# Fitting a minibinder to a DUF3168 protein

The surface this binder covers is a stretch of β-strands, a neighbouring loop and the side of a helix, where greasy side chains mix with polar and acidic ones. It belongs to a DUF3168 domain-containing protein from Burkholderiales.

Target sequence: MTNKTDVALVIVNKLKALVTGGDGKARIYRNTFPQLPALPVWPSIRYTFVSTSPNLDICGDGGPETADYRVQIDVVDLESKGPTAFATLGDSVRTAMRDLLPLYVWEGEFDDFDAETKTNRLSLDYVVYLSTP

Starting binder: SRRRQLRELVGENTKRYLRFHGVKDEDFQDEIVRLVYEATRKRYEKIVKKNAEPDEESLRQMKHNVARLLFKALESKEFKKLIKEHLQ

Co-folded model of the target and the binder:
Amino acid sequence: MTNKTDVALVIVNKLKALVTGGDGKARIYRNTFPQLPALPVWPSIRYTFVSTSPNLDICGDGGPETADYRVQIDVVDLESKGPTAFATLGDSVRTAMRDLLPLYVWEGEFDDFDAETKTNRLSLDYVVYLSTP
Amino acid sequence: SRRRQLRELVGENTKRYLRFHGVKDEDFQDEIVRLVYEATRKRYEKIVKKNAEPDEESLRQMKHNVARLLFKALESKEFKKLIKEHLQ
């Protein structure tokens, strides 16, 4: 059975090497980046299961119940490191995700900039098809 | 054509699913692709017909509908048994 926990584990295990610093700490987080008293250390990755939509059985074949899980991957790094470093990190995450998920559709991506933290963000959006319990 | 796109989607997604579950044998992968396609052919033909328009939204809808159907088939008792027996 392919479930959300299996996917979350695979995401962490595959992506952590891209955000492991010289201190040996992998900066990959579920749902939220670390908050006060310390700002996150960049680069960091956040993964979020944004929504779940149950599938109706269109064909009525009595197969297993499934759901569409929307997964968003956020890649964040300091603007001051320059656009080439961020583009390289983004490409590495895209490549890792391409071979990672069992059955998915890539919905697209978007970029953003946070003026308060001076960070760039790349957000990758996927729909993954998983069994319900 | 939409039919060629369908076969590519089924093949790519089935192999992705099998690799995720530890199946690396390409001959077995090809066999499962054939079996799952035949088991679901009528439903795929309905999907292709409903999404025959040459625009991006029609293709996007076909991709989602194919992926949902394919996942349901591969997670069935029949295909889970075939995969389990291969891995043992």

The 88-residue binder meets the target mainly through its first and third helices. All structures and outcomes here are computed predictions, with no affinity measurements behind them. Each variant is compared with the parent, the best design up to that point, and every replacement is in the binder.

## The target's loop and adjoining strands

The first replacement is p.Phe20Ile, in helix 1, where the phenylalanine rests against the target's Thr2, Val10 and Pro102. It seems to hurt predicted binding. The variant has no reliable pose, so we can only guess that a shorter, branched side chain cannot fill the ring's place.

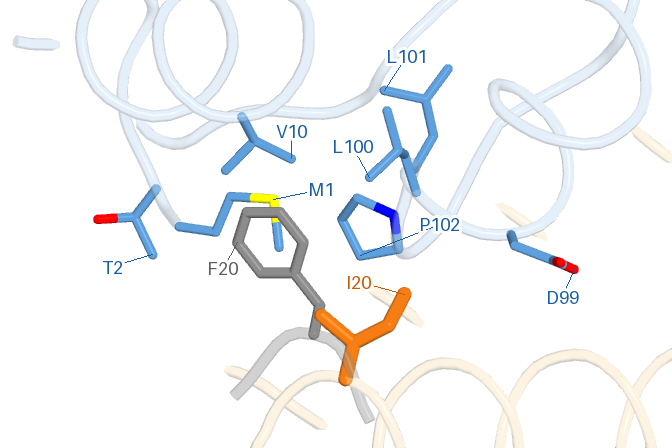
The p.Phe20Ile site by target Thr2, Val10 and Pro102, with the old side chain gray, the new one orange and target residues blue. These views use one predicted model apiece and draw its polar contacts as dashes; some don't hold up in repeat predictions, and the text doesn't count them.

In helix 3, p.Phe71Leu replaces a ring touching the target's Thr2, Thr66, Leu103, Tyr129, Leu130 and Ser131. Predicted affinity goes up sharply, and this variant becomes the parent. Leucine keeps all but Thr2 and Ser131, while binder Arg16 gains contact with target Leu101. A smaller hydrophobic group may let the helices settle more comfortably.

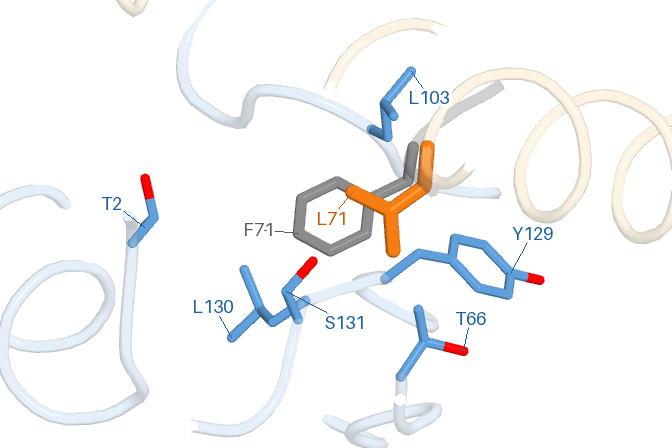
Replacement p.Phe71Leu with target Thr66, Leu103, Tyr129 and Leu130.

Next door, p.Leu70Val changes a residue that leans on the target's Leu103. The modelled grip loosens. Valine makes no lasting contact, probably because it is too short to reach.

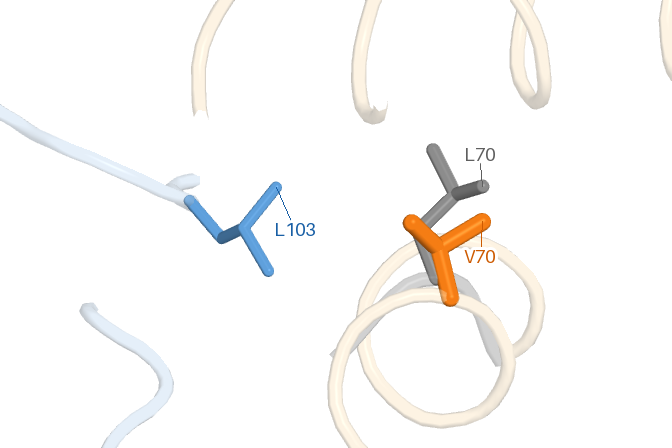
Replacement p.Leu70Val beside target Leu103.

With p.Arg68Lys, the outgoing arginine lies against the target's Asn55 and Tyr129 and forms a salt bridge with its Asp68. The variant is predicted to bind about as well as the parent, and is not kept. Lysine retains only Tyr129, so that particular salt bridge appears dispensable.

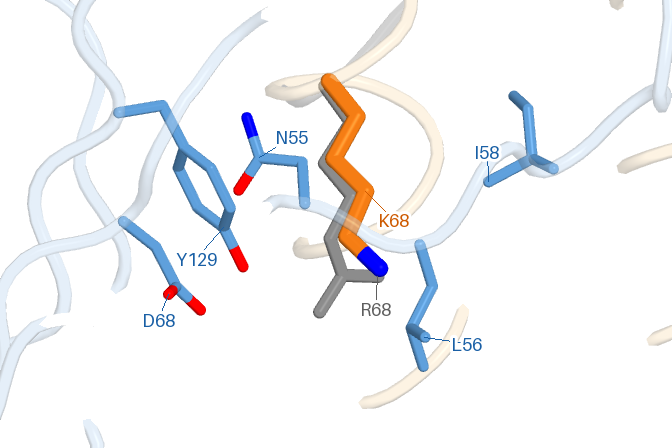
Replacement p.Arg68Lys near target Asn55, Asp68 and Tyr129.

## Helix 1 along the loop

Replacement p.Arg19Trp alters a residue that only grazes the target's Asp99. With it in place, computed binding is weaker than the parent's. Tryptophan finds no stable partner. Losing a positive charge near an acid could matter, but the contacts explain little.

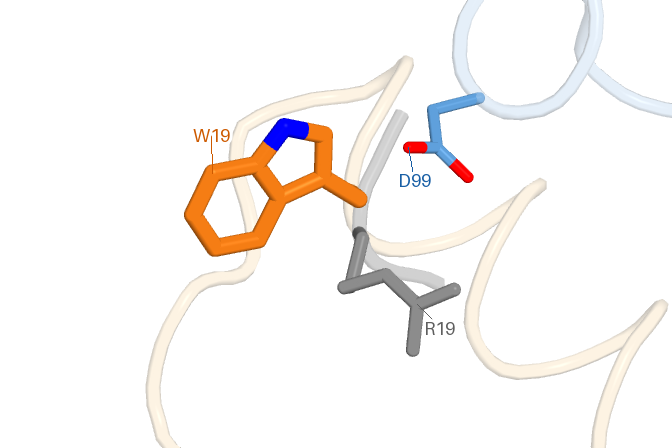
Replacement p.Arg19Trp near target Asp99.

One variant combines p.Arg16Asn and p.Phe20Trp. The arginine touches the target's Leu101 and Tyr104, and the phenylalanine its Thr2, Val10 and Pro102. This design is predicted to bind more tightly, and both replacements pass into the parent.

Asn16 hydrogen-bonds to target Asp99. Trp20 keeps the old ring's partners, adds Asp6, Val7, Leu100 and Leu101, and hydrogen-bonds to Thr2, which binder His21 no longer does. The larger ring plausibly spans the target's helix and loop better, though neither replacement can take the credit alone.

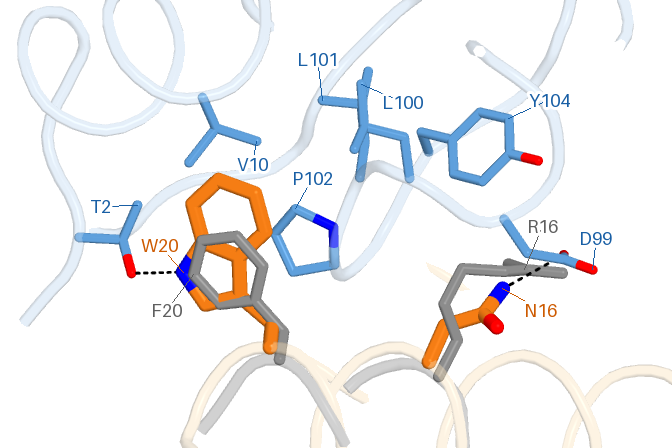
Replacements p.Arg16Asn and p.Phe20Trp with target Thr2, Val10, Asp99, Leu101 and Pro102.

## The polar rim

The pair p.Arg43Gly and p.Lys72His changes two basic residues. Arg43, in helix 2, forms a salt bridge with target Asp61, while Lys72, in helix 3, touches target Thr66 and hydrogen-bonds to the Pro64 backbone. Together they seem to hurt predicted binding. Glycine holds on to nothing, and histidine meets only target Gly63. Either loss could be responsible, as could glycine's tendency to destabilise helices.

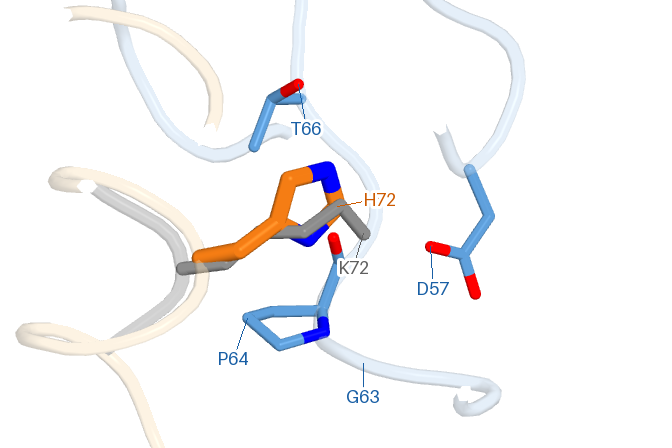
Replacement p.Lys72His near target Gly63, Pro64 and Thr66.

Replacement p.Lys72Tyr changes that same lysine by itself, starting from its contacts with target Pro64 and Thr66. Predicted affinity goes down. Tyrosine hydrogen-bonds to the target's Asp61 and lies against Gly63 and Pro64, but these new contacts apparently do not make up for a flexible, positive side chain on an acidic rim.

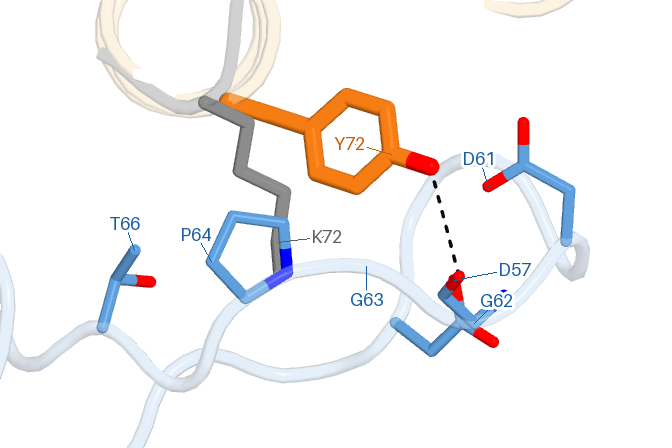
Replacement p.Lys72Tyr with target Asp61, Gly63, Pro64 and Thr66.

## Around the target's Leu103 and Tyr129

Replacement p.Leu71Val shortens the side chain nestled among target Thr66, Leu103, Tyr129 and Leu130. The modelled grip loosens greatly. Valine loses Thr66 and Leu130 and picks up Pro102 as the binder shifts, and Asn16 and Trp20 lose their hydrogen bonds to the target. With phenylalanine also predicted to trail leucine, this site seems particular about size and shape.

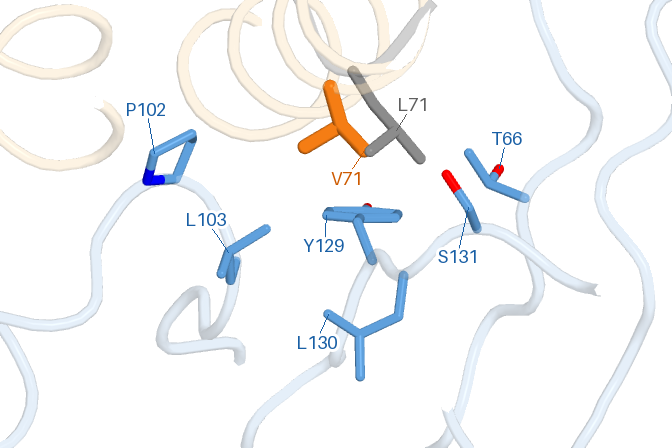
Replacement p.Leu71Val among target Thr66, Pro102, Leu103, Tyr129 and Leu130.

In p.His64Arg, the outgoing histidine sits against the target's Val105, Glu107, Val127 and Tyr129, hydrogen-bonding to Glu107 and Tyr129. The variant is a weaker predicted binder than the parent. Arginine offers only a salt bridge to Glu107, likely a poor trade for a compact ring that both packs and makes hydrogen bonds.

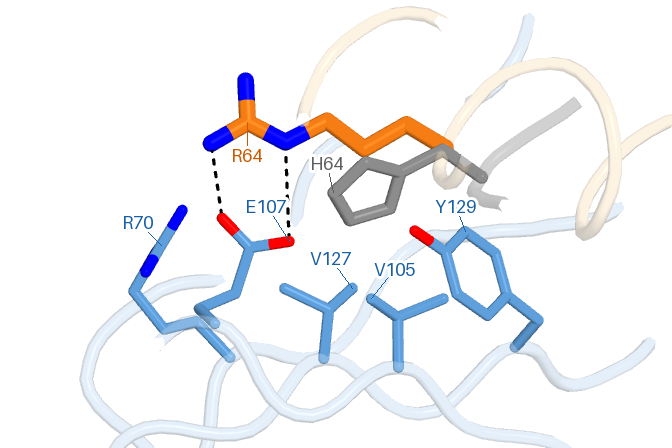
Replacement p.His64Arg with target Val105, Glu107, Val127 and Tyr129.

Another variant joins p.Arg19Leu, at the arginine brushing target Asp99, with p.Leu71Lys, at the leucine against target Thr66, Leu103, Tyr129 and Leu130. With both in place, computed binding is far weaker. No dependable pose emerges. Putting a charge into a hydrophobic site is a plausible cause, but the two effects cannot be separated.

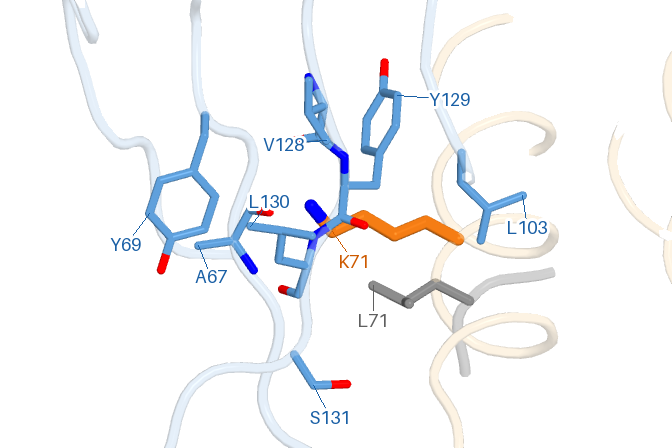
Replacement p.Leu71Lys laid onto the parent's pose, near target Leu103, Tyr129 and Leu130.

Replacement p.Leu70Phe enlarges the residue resting on the target's Leu103. This variant is expected to bind much more loosely. The ring hardly reaches Leu103, and binder Asn16 loses its hydrogen bond to target Asp99. Taken with the valine result, this suggests that leucine's shape matters more than greasiness alone.

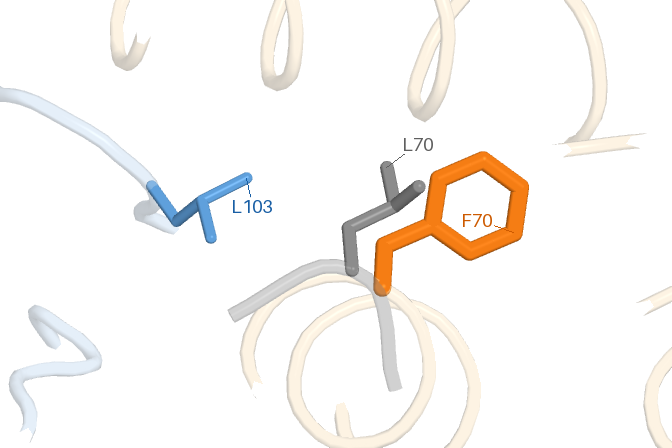
Replacement p.Leu70Phe beside target Leu103.

## Between the target's helix and loop

Replacement p.Trp20Val removes the ring spanning the target's Thr2, Asp6, Val7, Val10 and Leu100 through Pro102. It seems to hurt predicted binding badly. Valine touches only Pro102, and binder Asn16 swaps target Asp99 for hydrogen bonds to the loop's backbone. Like isoleucine earlier, valine is probably too small to cover this patch.

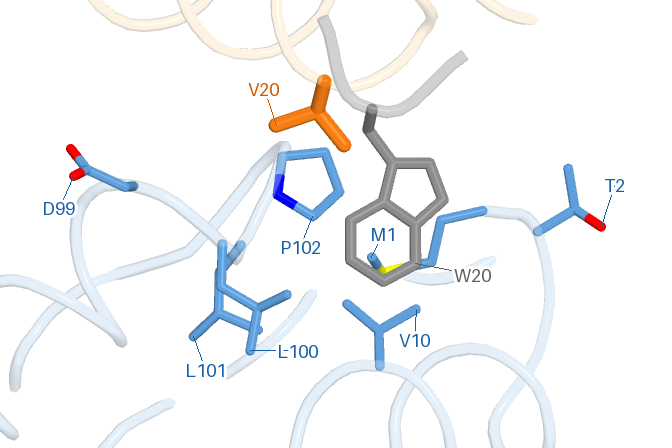
Replacement p.Trp20Val with target Thr2, Val10, Leu100, Leu101 and Pro102.

## Helix 3 across the strands

In p.Arg68Leu, the outgoing arginine pairs with the target's Asp68 and lies against its Tyr129. Predicted affinity drops steeply. Leucine still touches Tyr129, but binder Asn16 and Lys72 lose their hydrogen bonds to the target. Since lysine was tolerated without a salt bridge, a long, positive side chain may matter more than any one pairing.

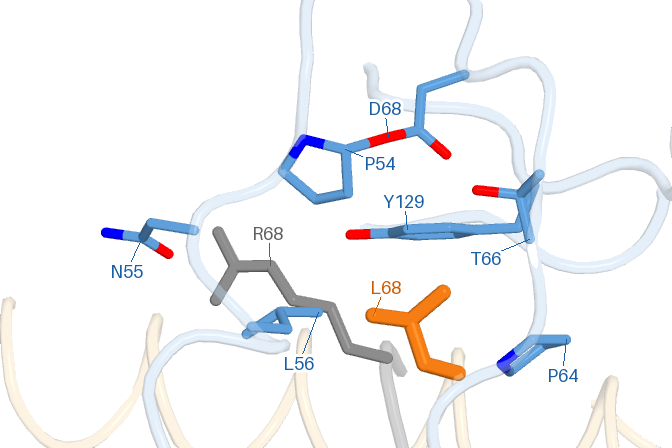
Replacement p.Arg68Leu near target Asn55, Asp68 and Tyr129.

Now p.Arg68Lys comes with p.Glu75Leu, changing both that arginine, with its Asp68 and Tyr129 contacts, and a glutamate hydrogen-bonded to target Ser131. The modelled grip loosens greatly. Lysine touches the target's Ile58 and Tyr129, while leucine meets Pro64 and Ser131 but has no side-chain group for a hydrogen bond. Suspicion falls on position 75, although lysine alone was neutral only in an earlier parent.

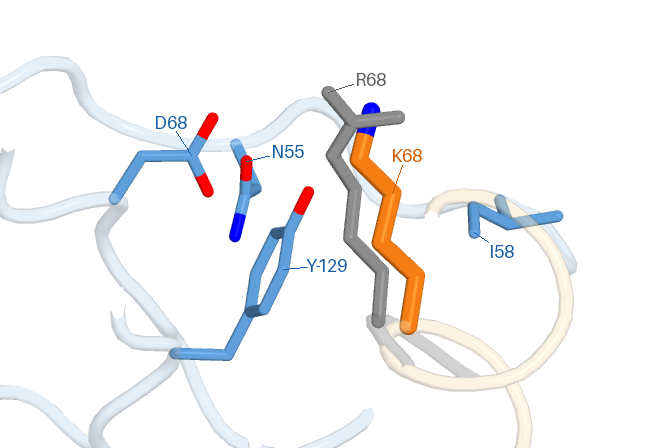
Replacement p.Arg68Lys near target Ile58, Asp68 and Tyr129.

## The backbone beside the loop

Replacement p.Asn13Gln lengthens a helix 1 residue that touches the target's Leu103. The variant is a stronger predicted binder and becomes the parent. Glutamine keeps Leu103 and hydrogen-bonds to the backbone of target Tyr104, while binder Asn16 gains contact with Pro102. The extra methylene probably brings the amide within easier reach of that backbone.

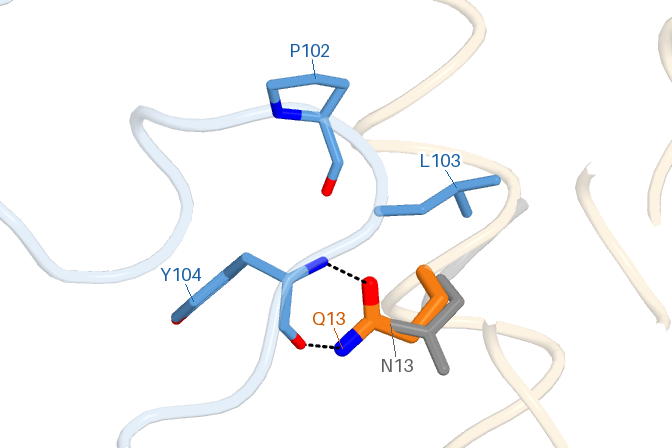
Replacement p.Asn13Gln with target Pro102, Leu103 and Tyr104.

## What this surface asks of a binder

The best design overall carries p.Asn13Gln, p.Arg16Asn, p.Phe20Trp and p.Phe71Leu. It has a confidently modelled interface and is predicted to bind far better than the starting binder.

Final binder: SRRRQLRELVGEQTKNYLRWHGVKDEDFQDEIVRLVYEATRKRYEKIVKKNAEPDEESLRQMKHNVARLLLKALESKEFKKLIKEHLQ

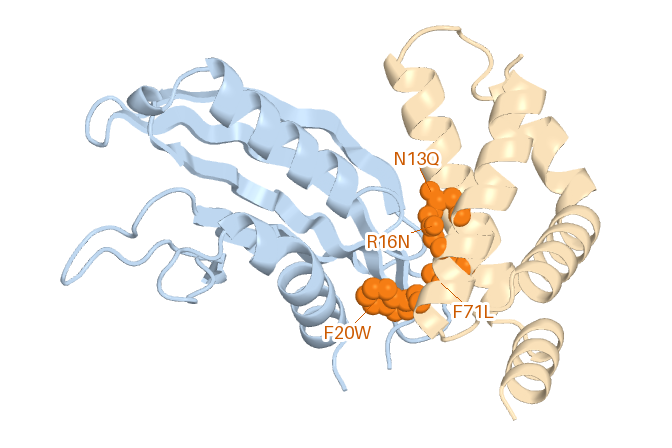
The final complex, with the target pale blue, the binder pale orange and side chains that differ from the start as orange spheres.

On helix 1, the predictions favor a large aromatic at position 20, with tryptophan covering the target's Val7, Val10, Leu101 and Pro102. Beside it, glutamine at 13 reaches the target's Tyr104 backbone. Asparagine at 16 meets target Asp99, though it was introduced only together with the tryptophan.

On helix 3, they favor leucines at 70 and 71 against target Leu103, and histidine at 64 for target Glu107 and Tyr129. Position 68 appears to need arginine or lysine. Lys72 is worth keeping and so, less certainly, is Glu75, which pairs with target Ser131.

The predictions argue against small branched residues at 20, valine or phenylalanine at 70 and 71, arginine at 64, and trading the positive charges at 19, 68 or 72 for hydrophobic or aromatic groups.